# Antibody Fv variants against a Bacillales DUF3006 domain-containing protein

The starting design was an antibody Fv that laid its heavy-chain CDR-H3 along a strand of the target, a DUF3006 domain-containing protein from Bacillales.

Starting design: VH: EVQLVESGGGLVQPGGSLRLSCAASGFDVSINNINWVRQAPGKGLEWVGEIRILDNSVTTHYAESVKGRFTISRDDSKNSLYLQMNSLKTEDTAVYYCARGSHLRLGNFQIIWKEQPWGQGTTVTVSS VL: DIVMTQTPLSLSVTPGQPASISCKSSQSLLDSVGNNYLNWVLQKPGQSPQRLIYEASNRDSGVPDRFSGSGSGTDFTLKISRVEAEDVGVYYCMQDLSPLTFGQGTKLEIK

Target: MMKKHQYTLDRIENGCYVFIDYPAEEQTLLIEVSDDKDVLKEGDIVSIEEIDGSYAIEVLEKETKDMKENVQNLLDKLKNKKR

Here is the predicted structure of the unmutated complex.
């Protein structure tokens, strides 16, 4: 529990998930994905714990949804200001 | 929101068939283990079966009491799961729920799904 | 299948008093990364089940802090520090390491 950190999945490239720490966005964590498609999606907010060379990635669906809504609300405000 | 909504329950005679549906929203059924669970009147919760993802393969597993009679299938385009129930018995009378599996193992890591809501269930009554 | 054994099967509690429910599994629920695949589920009268505790000790959102889970491996406990009238119902422990299996349930009633 004490070593869990939150990240955003920034992108998927060259067989790696590229995570950026959330919310500060100062550090990057790369995790190789040797297999198929994308259980995780860009923009997902996750909590990652590494124990003995294994990763447990907890997908935080509510936090992800809240972030998407916040971004959409900001975009809507910008549109309304130009009018 | 992560949600599961069960439907398709009803009254059916012994030996009959019925198909239940489980509609998911807020997550993708194609990347989740999903279970069917039932509760007979006045009884506890009982696992019925699951659809499981294993190394890009999809497998199904069933409780001994329903094996050979019940079949789980998935329609990714509708983000839905189905329970086909054949040769129904009176002891299959229950409220049926679908439930999201909490973990998905992928090679050297696992994915943990935090949101695990229960739906309202759908009632199946098997009676003459 | 992993067998889950709950004790007691019934509790009658005076409001404001504590309650404790034990759950034992036939196999360890601890995985190689240290997670316990143990959940506590409450079914209030006339309602669907709702999860209270996941991974043995984590409260779900909106669950009062008078509920606490503890234990690891094969022995788990749910505690309610101060039972309230709204806590009545049937409590199930549930494992999700393997095909889901449930304890028989503990019915909590107000005395």
């Amino acid at each position: 529990m004490m070593k869990k950190h939150q990240y955003t999945l920034d992108r998927i490239e060259n067989g790696c998930y590229v995570f950026i720490d959330y919310p500060a966005e100062e550090q990057t964590l790369l995790i190789e994905v040797s297999d198929d498609k994308d259980v995780l999606k860009e923009g997902d907010i996750v909590s990652i714990e590494e124990i003995d060379g294994s990763y447990a990635i907890e997908v935080l669906e509510k936090e992800t949804k809240d972030m998407k809504e916040n971004v959409q609300n900001l975009l809507d405000k910008l549109k309304n200001k130009k009018r | 929101e992560v949600q599961l909504v069960e439907s398709g329950g009803g009254l059916v005679q012994p030996g009959g068939s019925l198909r239940l549906s489980c509609a998911a929203s807020g997550f993708d059924v194609s990347i989740n283990n999903i279970n069917w669970v039932r509760q007979a009147p006045g009884k506890g919760l009982e696992w019925v079966g699951e659809i499981r993802i294993l190394d890009n393969s999809v497998t199904t597993h069933y409780a001994e009491s329903v094996k050979g009679r019940f079949t789980i299938s998935r329609d990714d385009s509708k983000n839905s799961l189905y329970l086909q129930m054949n040769s129904l018995k009176t002891e299959d009378t229950a409220v049926y729920y679908c439930a999201r599996g909490s973990h998905l193992r992928l090679g050297n890591f696992q994915i943990i799904w935090k949101e695990q809501p229960w739906g309202q269930g759908t009632t199946v009554t098997v009676s003459s | 299948d992993i067998v889950m054994t709950q004790t007691p099967l019934s509790l009658s509690v005076t409001p404001g008093q504590p309650a404790s429910i034990s759950c034992k599994s036939s196999q360890s629920l601890l995985d190689s990364v240290g997670n316990n695949y143990l959940n506590w589920v409450l079914q209030k009268p006339g309602q669907s089940p709702q999860r209270l505790i996941y991974e043995a000790s984590n409260r779900d959102s909106g669950v009062p802090d008078r509920f606490s889970g503890s234990g690891s491996g094969t022995d788990f406990t749910l505690k309610i520090s101060r039972v309230e009238a709204e806590d009545v119902g049937v409590y199930y422990c549930m494992q999700d390491l393997s095909p889901l299996t449930f304890g028989q349930g503990t019915k909590l009633e107000i005395k």

All structures were computed, and every statement about binding is a prediction from scoring those models, not a measurement. HC and LC mark the binder's heavy and light chains, each numbered sequentially.

HC Gln110, Ile112 and Lys114 paired backbone to backbone with target Tyr55, Ile57 and Val59. HC Phe109 lay against target Tyr17, Val33, Tyr55 and Ile57, while HC Ile31, Leu104, Leu106, Ile111 and Trp113 gathered around Val39 in a target loop. HC Arg100 and Lys114 formed salt bridges with Glu61 and Glu63, respectively, in a target helix.

## Variant 1

HC p.Asn56Asp/p.Leu106Ile/p.Phe109Asn gave a large predicted gain over the start and became the incumbent. HC Asn109 gave up the ring's contacts with target Tyr17, Val33 and Ile57, but stayed against Tyr55 and hydrogen-bonded to its backbone. The neighboring HC Asn108 gained a backbone hydrogen bond to target Ser54. HC Ile106 still met target Val39, and HC Asp56 lost a glancing contact with target Asp35 and Asp36. The new hydrogen bonds may have helped, though no mutation was tested alone.

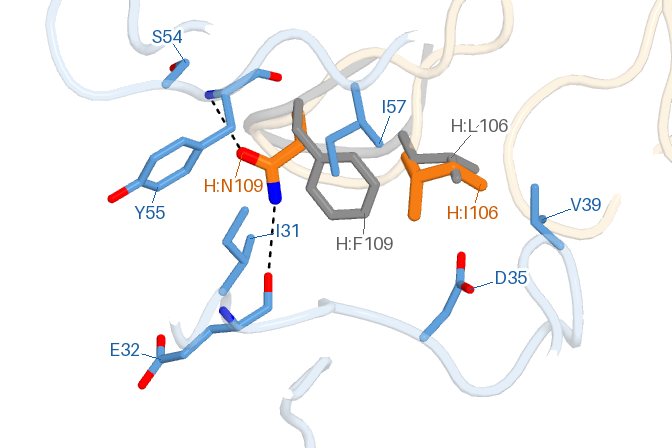
HC p.Phe109Asn/p.Leu106Ile near target Val39, Ser54, Tyr55 and Ile57, with old side chains gray, new ones orange and target residues blue. In every panel, a dashed line is a polar contact in that particular model; the discussion ignores those that don't recur across predictions.

## Variant 2

HC p.Asn33Leu/p.Asn109Ile/p.Trp113Phe/p.Lys114Arg was predicted to be strongly deleterious. It could not be placed reliably on the target. In the incumbent, HC Asn109 bonded to target Tyr55, HC Trp113 rested on target Val59 and HC Lys114 paired with target Glu63, whereas HC Asn33 had no stable contact. The loss could not be traced to one mutation.

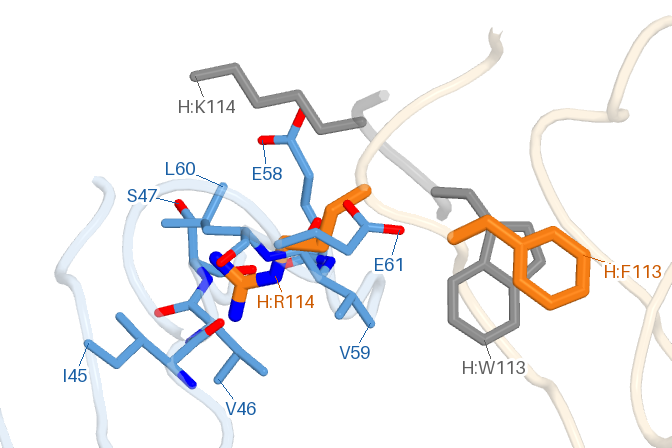
HC p.Lys114Arg/p.Trp113Phe, overlaid on the earlier pose, near target Glu58, Val59 and Leu60.

## Variant 3

HC p.Ile31Phe/p.Gln110Ile/p.Lys114Pro was predicted to bind much more weakly. No dependable complex emerged. HC Ile31 had touched target Val39, and HC Gln110 and Lys114 had both joined the strand pairing. Proline has no amide hydrogen, so at HC 114 it may have broken the backbone bond to target Val59.

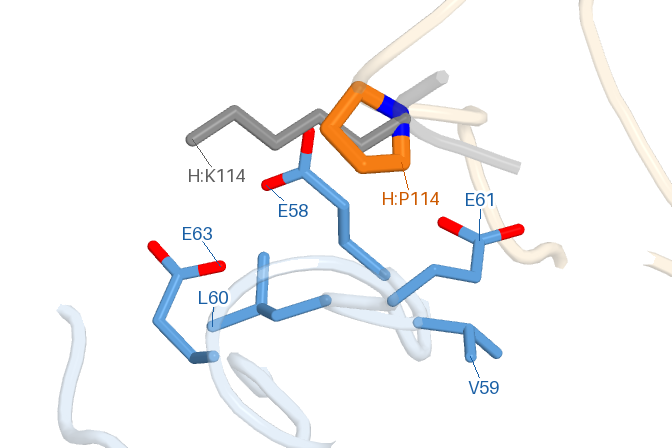
HC p.Lys114Pro, overlaid on the earlier pose, near target Glu58, Val59 and Glu63.

## Variant 4

HC p.Leu104Ile/p.Asn108Ser brought a large predicted loss. HC Leu104 had leaned on target Val39, and HC Asn108 had hydrogen-bonded to target Ser54. The shorter serine may have fallen out of reach, or the β-branched isoleucine may have strained the loop, but the model was too uncertain to tell.

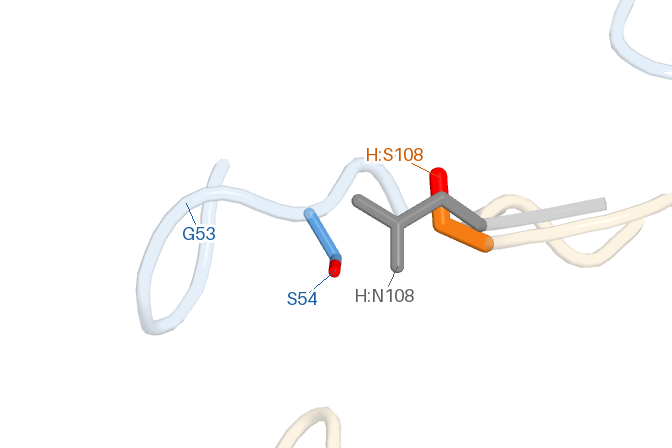
HC p.Asn108Ser beside target Gly53 and Ser54.

## Variant 5

HC p.Ile106Leu/p.Asn109Ile was predicted to be beneficial and replaced variant 1 as the incumbent. HC Ile109 exchanged the asparagine's contacts with target Tyr55 for packing against target Tyr17, Ile31, Val33 and Ile57, a nonpolar patch that plausibly suited a branched aliphatic side chain. The restored HC Leu106 stayed on target Val39.

HC Asn108 lost its backbone bond to target Ser54 but bonded to the backbones of target Gly53 and Tyr55, apparently lengthening the strand pairing. HC Asp28 also gained a salt bridge with target Lys41. Variant 2 had carried HC Ile109 too, which suggested that its predicted loss involved the accompanying mutations.

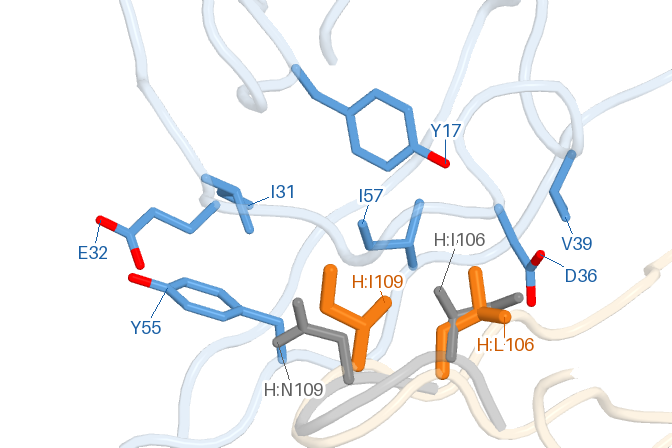
HC p.Asn109Ile/p.Ile106Leu among target Tyr17, Ile31, Val39, Tyr55 and Ile57.

## Variant 6

HC p.Asp56Asn/p.Leu106Trp/p.Gln110Pro with LC p.Tyr54Lys was predicted to bind more tightly, and all four mutations were carried forward. Where leucine had reached only target Val39, HC Trp106 spread across target Tyr17, Val33, Asp35, Val39 and Leu40 and hydrogen-bonded to the backbone of Lys37. An indole offers both a broad nonpolar face and an NH donor, which seemed to suit this mix of hydrophobic side chains and exposed backbone.

HC Pro110 lost the backbone bond to target Tyr55, kept the one to Ile57 and rested on Ala56; its ring may also have stiffened the loop. LC Lys54 formed a salt bridge with target Glu58, which the tyrosine had only grazed. HC 56 had no stable contact before or after.

Nearby, HC Leu104 moved from target Val39 to Lys37, and the HC Gly107 backbone bonded to target Asp35. The links from HC Asp28 to target Lys41 and from HC Asn108 to target Gly53 disappeared. The predicted gain belonged to the mutations as a set.

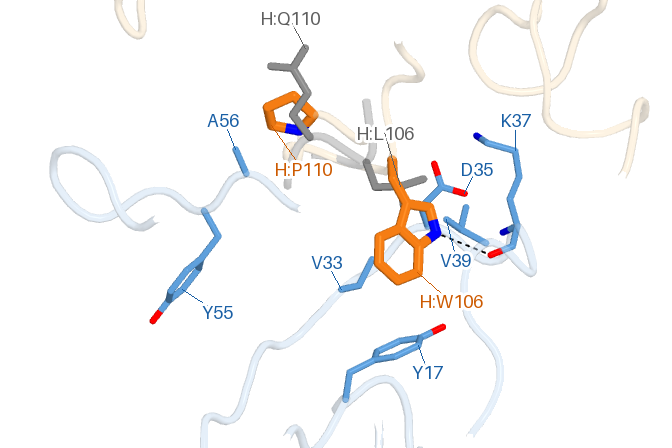
HC p.Leu106Trp/p.Gln110Pro among target Tyr17, Val33, Lys37, Val39 and Ala56.

## Variant 7

HC p.Trp106Leu/p.Lys114Pro was far inferior by the score to the incumbent, variant 6. The binder shifted, and neither new residue held a stable contact. The tryptophan's broad packing was gone, as were the lysine's packing against target Glu58 and Leu60, backbone bond to Val59 and salt bridge with Glu63. HC Val2, Leu104 and Gly107 lost contacts too. Leucine at HC 106 had been tolerated earlier, so the proline was the likelier cause of the shift.

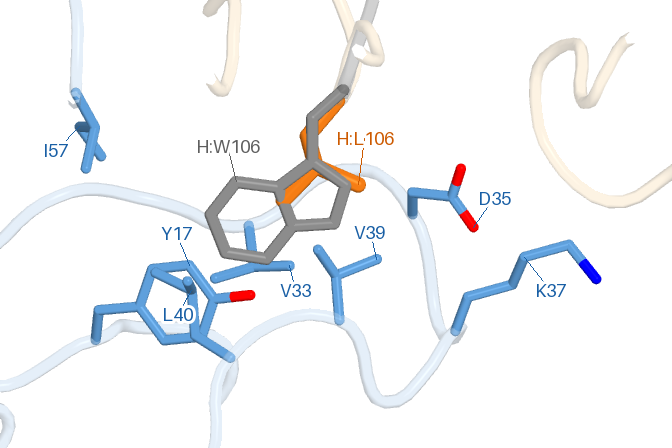
HC p.Trp106Leu near target Tyr17, Val33, Val39 and Leu40.

## Variant 8

A large predicted loss followed HC p.Leu104Val/p.Pro110Leu/p.Trp113Leu. The replaced residues had lain against target Lys37, Ala56 and Val59, respectively, and the new arrangement was unresolved. Shrinking two side chains while removing the proline's constraint may have loosened CDR-H3.

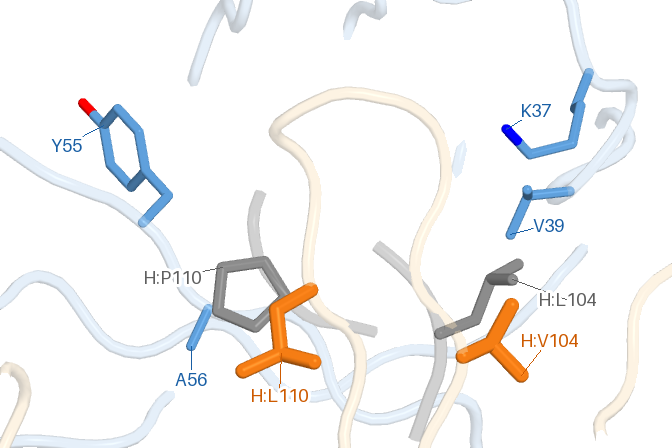
HC p.Pro110Leu/p.Leu104Val, overlaid on the earlier pose, near target Lys37, Val39 and Ala56.

## Variant 9

HC p.Leu104Trp/p.Ile109Tyr/p.Ile111Met/p.Trp113Leu was predicted to be very harmful. Modeling found no convincing placement. HC Ile109 and Ile111 had both met target Ile57, and their β-branched side chains favor a strand, so longer replacements may have fitted poorly. The residues facing target Lys37 and Val59 changed as well.

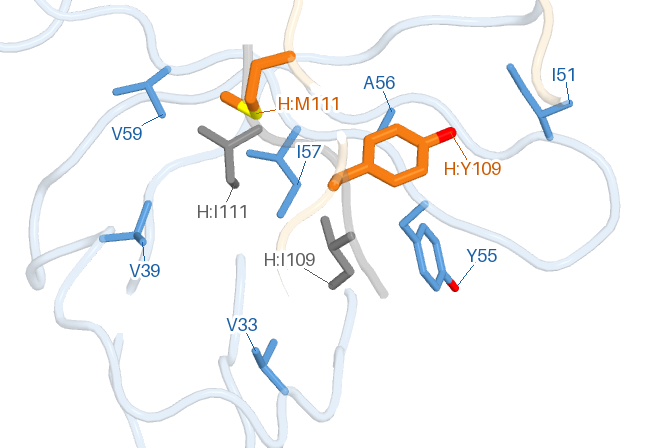
HC p.Ile109Tyr/p.Ile111Met, overlaid on the earlier pose, near target Val33, Val39 and Ile57.

## Variant 10

HC p.Leu104Val/p.Gly107Lys/p.Lys114Arg with LC p.Glu55Asp was predicted to bind far more weakly. HC Arg114 kept the backbone bond to target Val59 but formed its salt bridge with Glu58 instead of Glu63. HC Lys107 touched target Ser34 in place of the glycine's bond to Asp35. HC Val104 left target Lys37 and only brushed Val39, and LC Asp55 lost a faint contact with target Met1.

Although unmutated, HC Trp106 came away from target Tyr17 and Val33 and lay against Lys37. That displacement may have outweighed new contacts, such as a hydrogen bond from HC Ser30 to target Lys37.

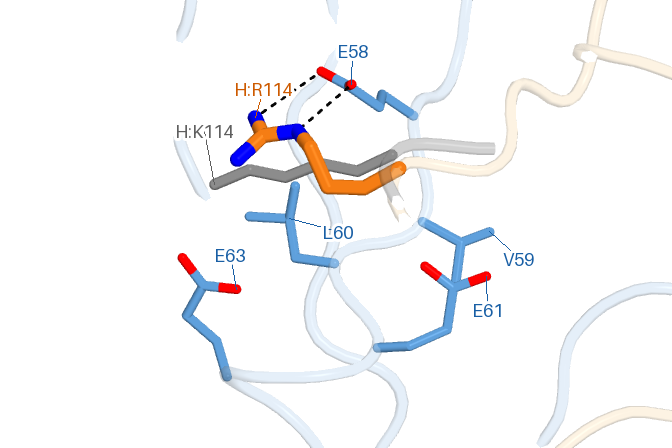
HC p.Lys114Arg beside target Glu58, Val59, Glu61 and Glu63.

## Variant 11

HC p.Arg100Trp/p.Gly107Lys/p.Ile111Asp with LC p.Asn35Tyr was predicted to be highly deleterious. Its geometry was uncertain. Tryptophan could not replace the salt bridge from HC Arg100 to target Glu61, and HC Asp111 put a charge where isoleucine had met target Val39 and Ile57, probably at a cost. HC Gly107 had bonded to target Asp35, while LC Asn35 had made no lasting contact.

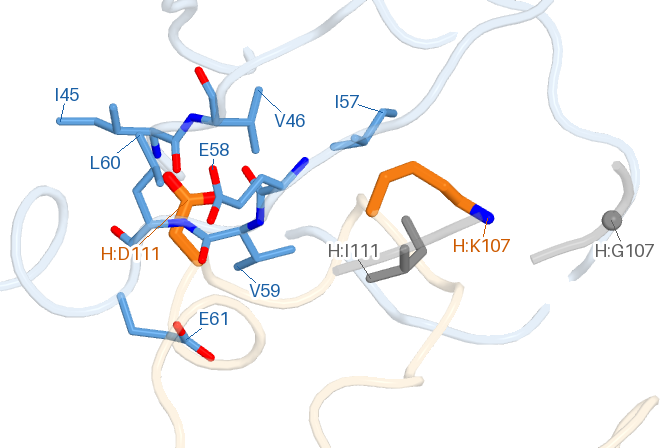
HC p.Gly107Lys/p.Ile111Asp, overlaid on the earlier pose, near target Ile57, Glu58 and Val59.

## Variant 12

By the score, HC p.Arg100His/p.Leu104Phe/p.Trp106Tyr/p.Trp113Leu was far inferior. No trustworthy complex was obtained. Histidine, shorter than arginine and mostly uncharged, was unlikely to keep the salt bridge with target Glu61. Tyrosine may not have reproduced the indole's fit at HC 106, and the side chains on target Lys37 and Val59 changed too.

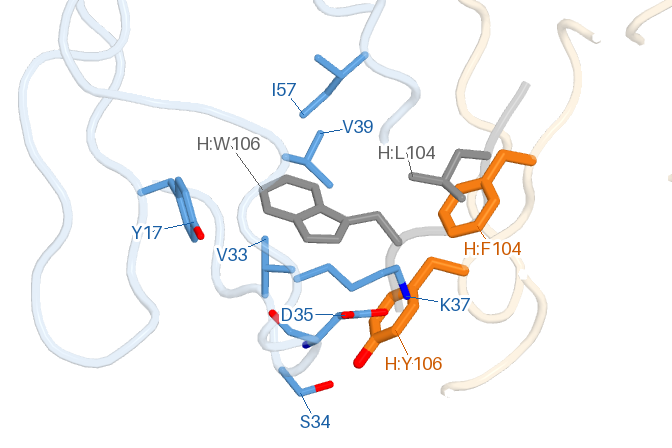
HC p.Trp106Tyr/p.Leu104Phe, overlaid on the earlier pose, near target Tyr17, Val33 and Lys37.

## Variant 13

HC p.Ile109Met/p.Lys114Phe produced a large predicted loss. The binder found no clear position. Phenylalanine removed the positive charge near target Glu58 and Glu63, while a more flexible methionine replaced the isoleucine on target Ile57. Either could have contributed.

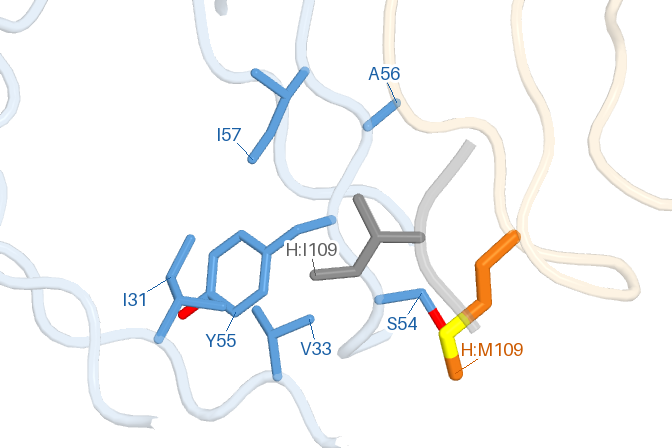
HC p.Ile109Met, overlaid on the earlier pose, near target Ile31, Val33, Tyr55 and Ile57.

## Variant 14

HC p.Ile109Phe/p.Pro110Val/p.Ile111Ser with LC p.Asn58Thr was predicted to be severely harmful. Its contacts could not be assigned. The three HC residues had covered target Val39, Ala56 and Ile57, whereas LC Asn58 had only skimmed target Met1. Since the start had accommodated HC Phe109, the small, polar HC Ser111 was a more plausible cause, though it was not isolated.

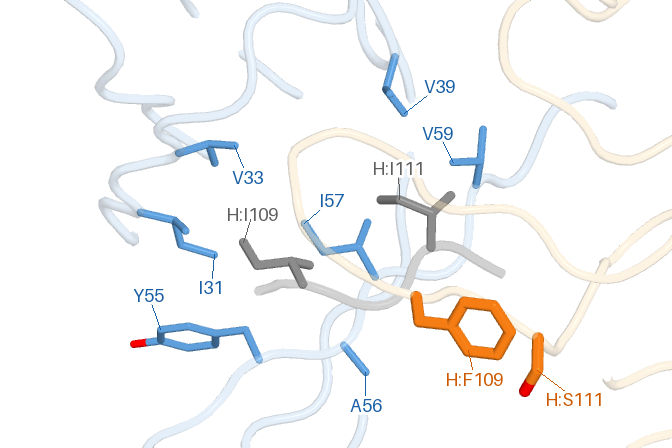
HC p.Ile109Phe/p.Ile111Ser, overlaid on the earlier pose, near target Val39, Tyr55 and Ile57.

## Variant 15

HC p.Arg100Trp/p.Trp106Met/p.Pro110Ile was predicted to bind much more weakly. The model gave no reliable orientation. The mutations removed the charge that paired with target Glu61, the indole that bonded to target Lys37 and the proline on target Ala56, so several parts of the interface may have suffered together.

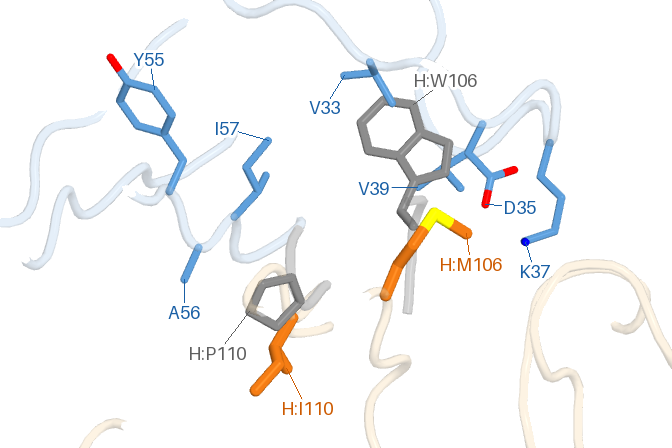
HC p.Trp106Met/p.Pro110Ile, overlaid on the earlier pose, near target Val33, Lys37 and Ala56.

## Variant 16

HC p.Ser102Pro/p.Trp106Leu/p.Trp113Tyr/p.Lys114Pro gave a large predicted loss. Its placement remained undetermined. It repeated both mutations of variant 7, which may have sufficed. The effects of changing HC Ser102, which had no stable contact, and HC Trp113, on target Val59, could not be separated.

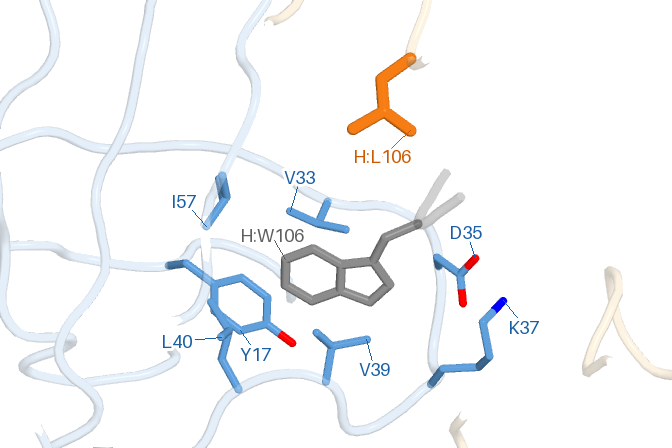
HC p.Trp106Leu, overlaid on the earlier pose, near target Tyr17, Val33, Val39 and Leu40.

## The best design and what the predictions favored

Variant 6 was the best overall, far superior to the start by the score and with a confidently modeled interface. It differed from the start by HC p.Leu106Trp/p.Phe109Ile/p.Gln110Pro and LC p.Tyr54Lys.

Final design: VH: EVQLVESGGGLVQPGGSLRLSCAASGFDVSINNINWVRQAPGKGLEWVGEIRILDNSVTTHYAESVKGRFTISRDDSKNSLYLQMNSLKTEDTAVYYCARGSHLRWGNIPIIWKEQPWGQGTTVTVSS VL: DIVMTQTPLSLSVTPGQPASISCKSSQSLLDSVGNNYLNWVLQKPGQSPQRLIKEASNRDSGVPDRFSGSGSGTDFTLKISRVEAEDVGVYYCMQDLSPLTFGQGTKLEIK

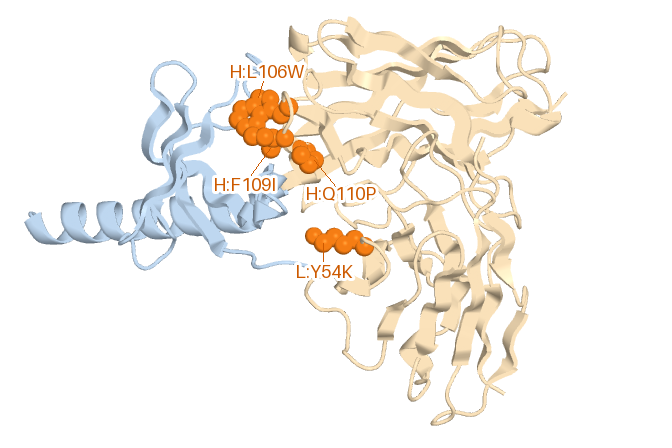
The final complex, with the target pale blue, the binder pale orange and side chains that differ from the start as orange spheres.

Every variant combined mutations, so preferences at single positions remain inferences. The predictions favored a CDR-H3 that paired its backbone with target Ile57 and Val59 through HC 110, 112 and 114. Nonpolar side chains lined that pairing: isoleucines at HC 109 and 111 on target Ile57, proline at HC 110 on target Ala56, and tryptophan at HC 113 on target Val59. Toward target Tyr17, Val33 and the Asp35 to Leu40 loop, they favored tryptophan at HC 106, with leucine at HC 104 and glycine at HC 107. Target Glu58, Glu61 and Glu63 were best met by positive charges, from LC Lys54, HC Arg100 and HC Lys114, respectively.

The predictions disfavored combinations that put a polar residue at HC 111, shrank HC Trp106 or Trp113, or replaced HC Arg100, Leu104 or Gly107. They likewise disfavored every combination that replaced HC Lys114, whether with proline, phenylalanine or even arginine.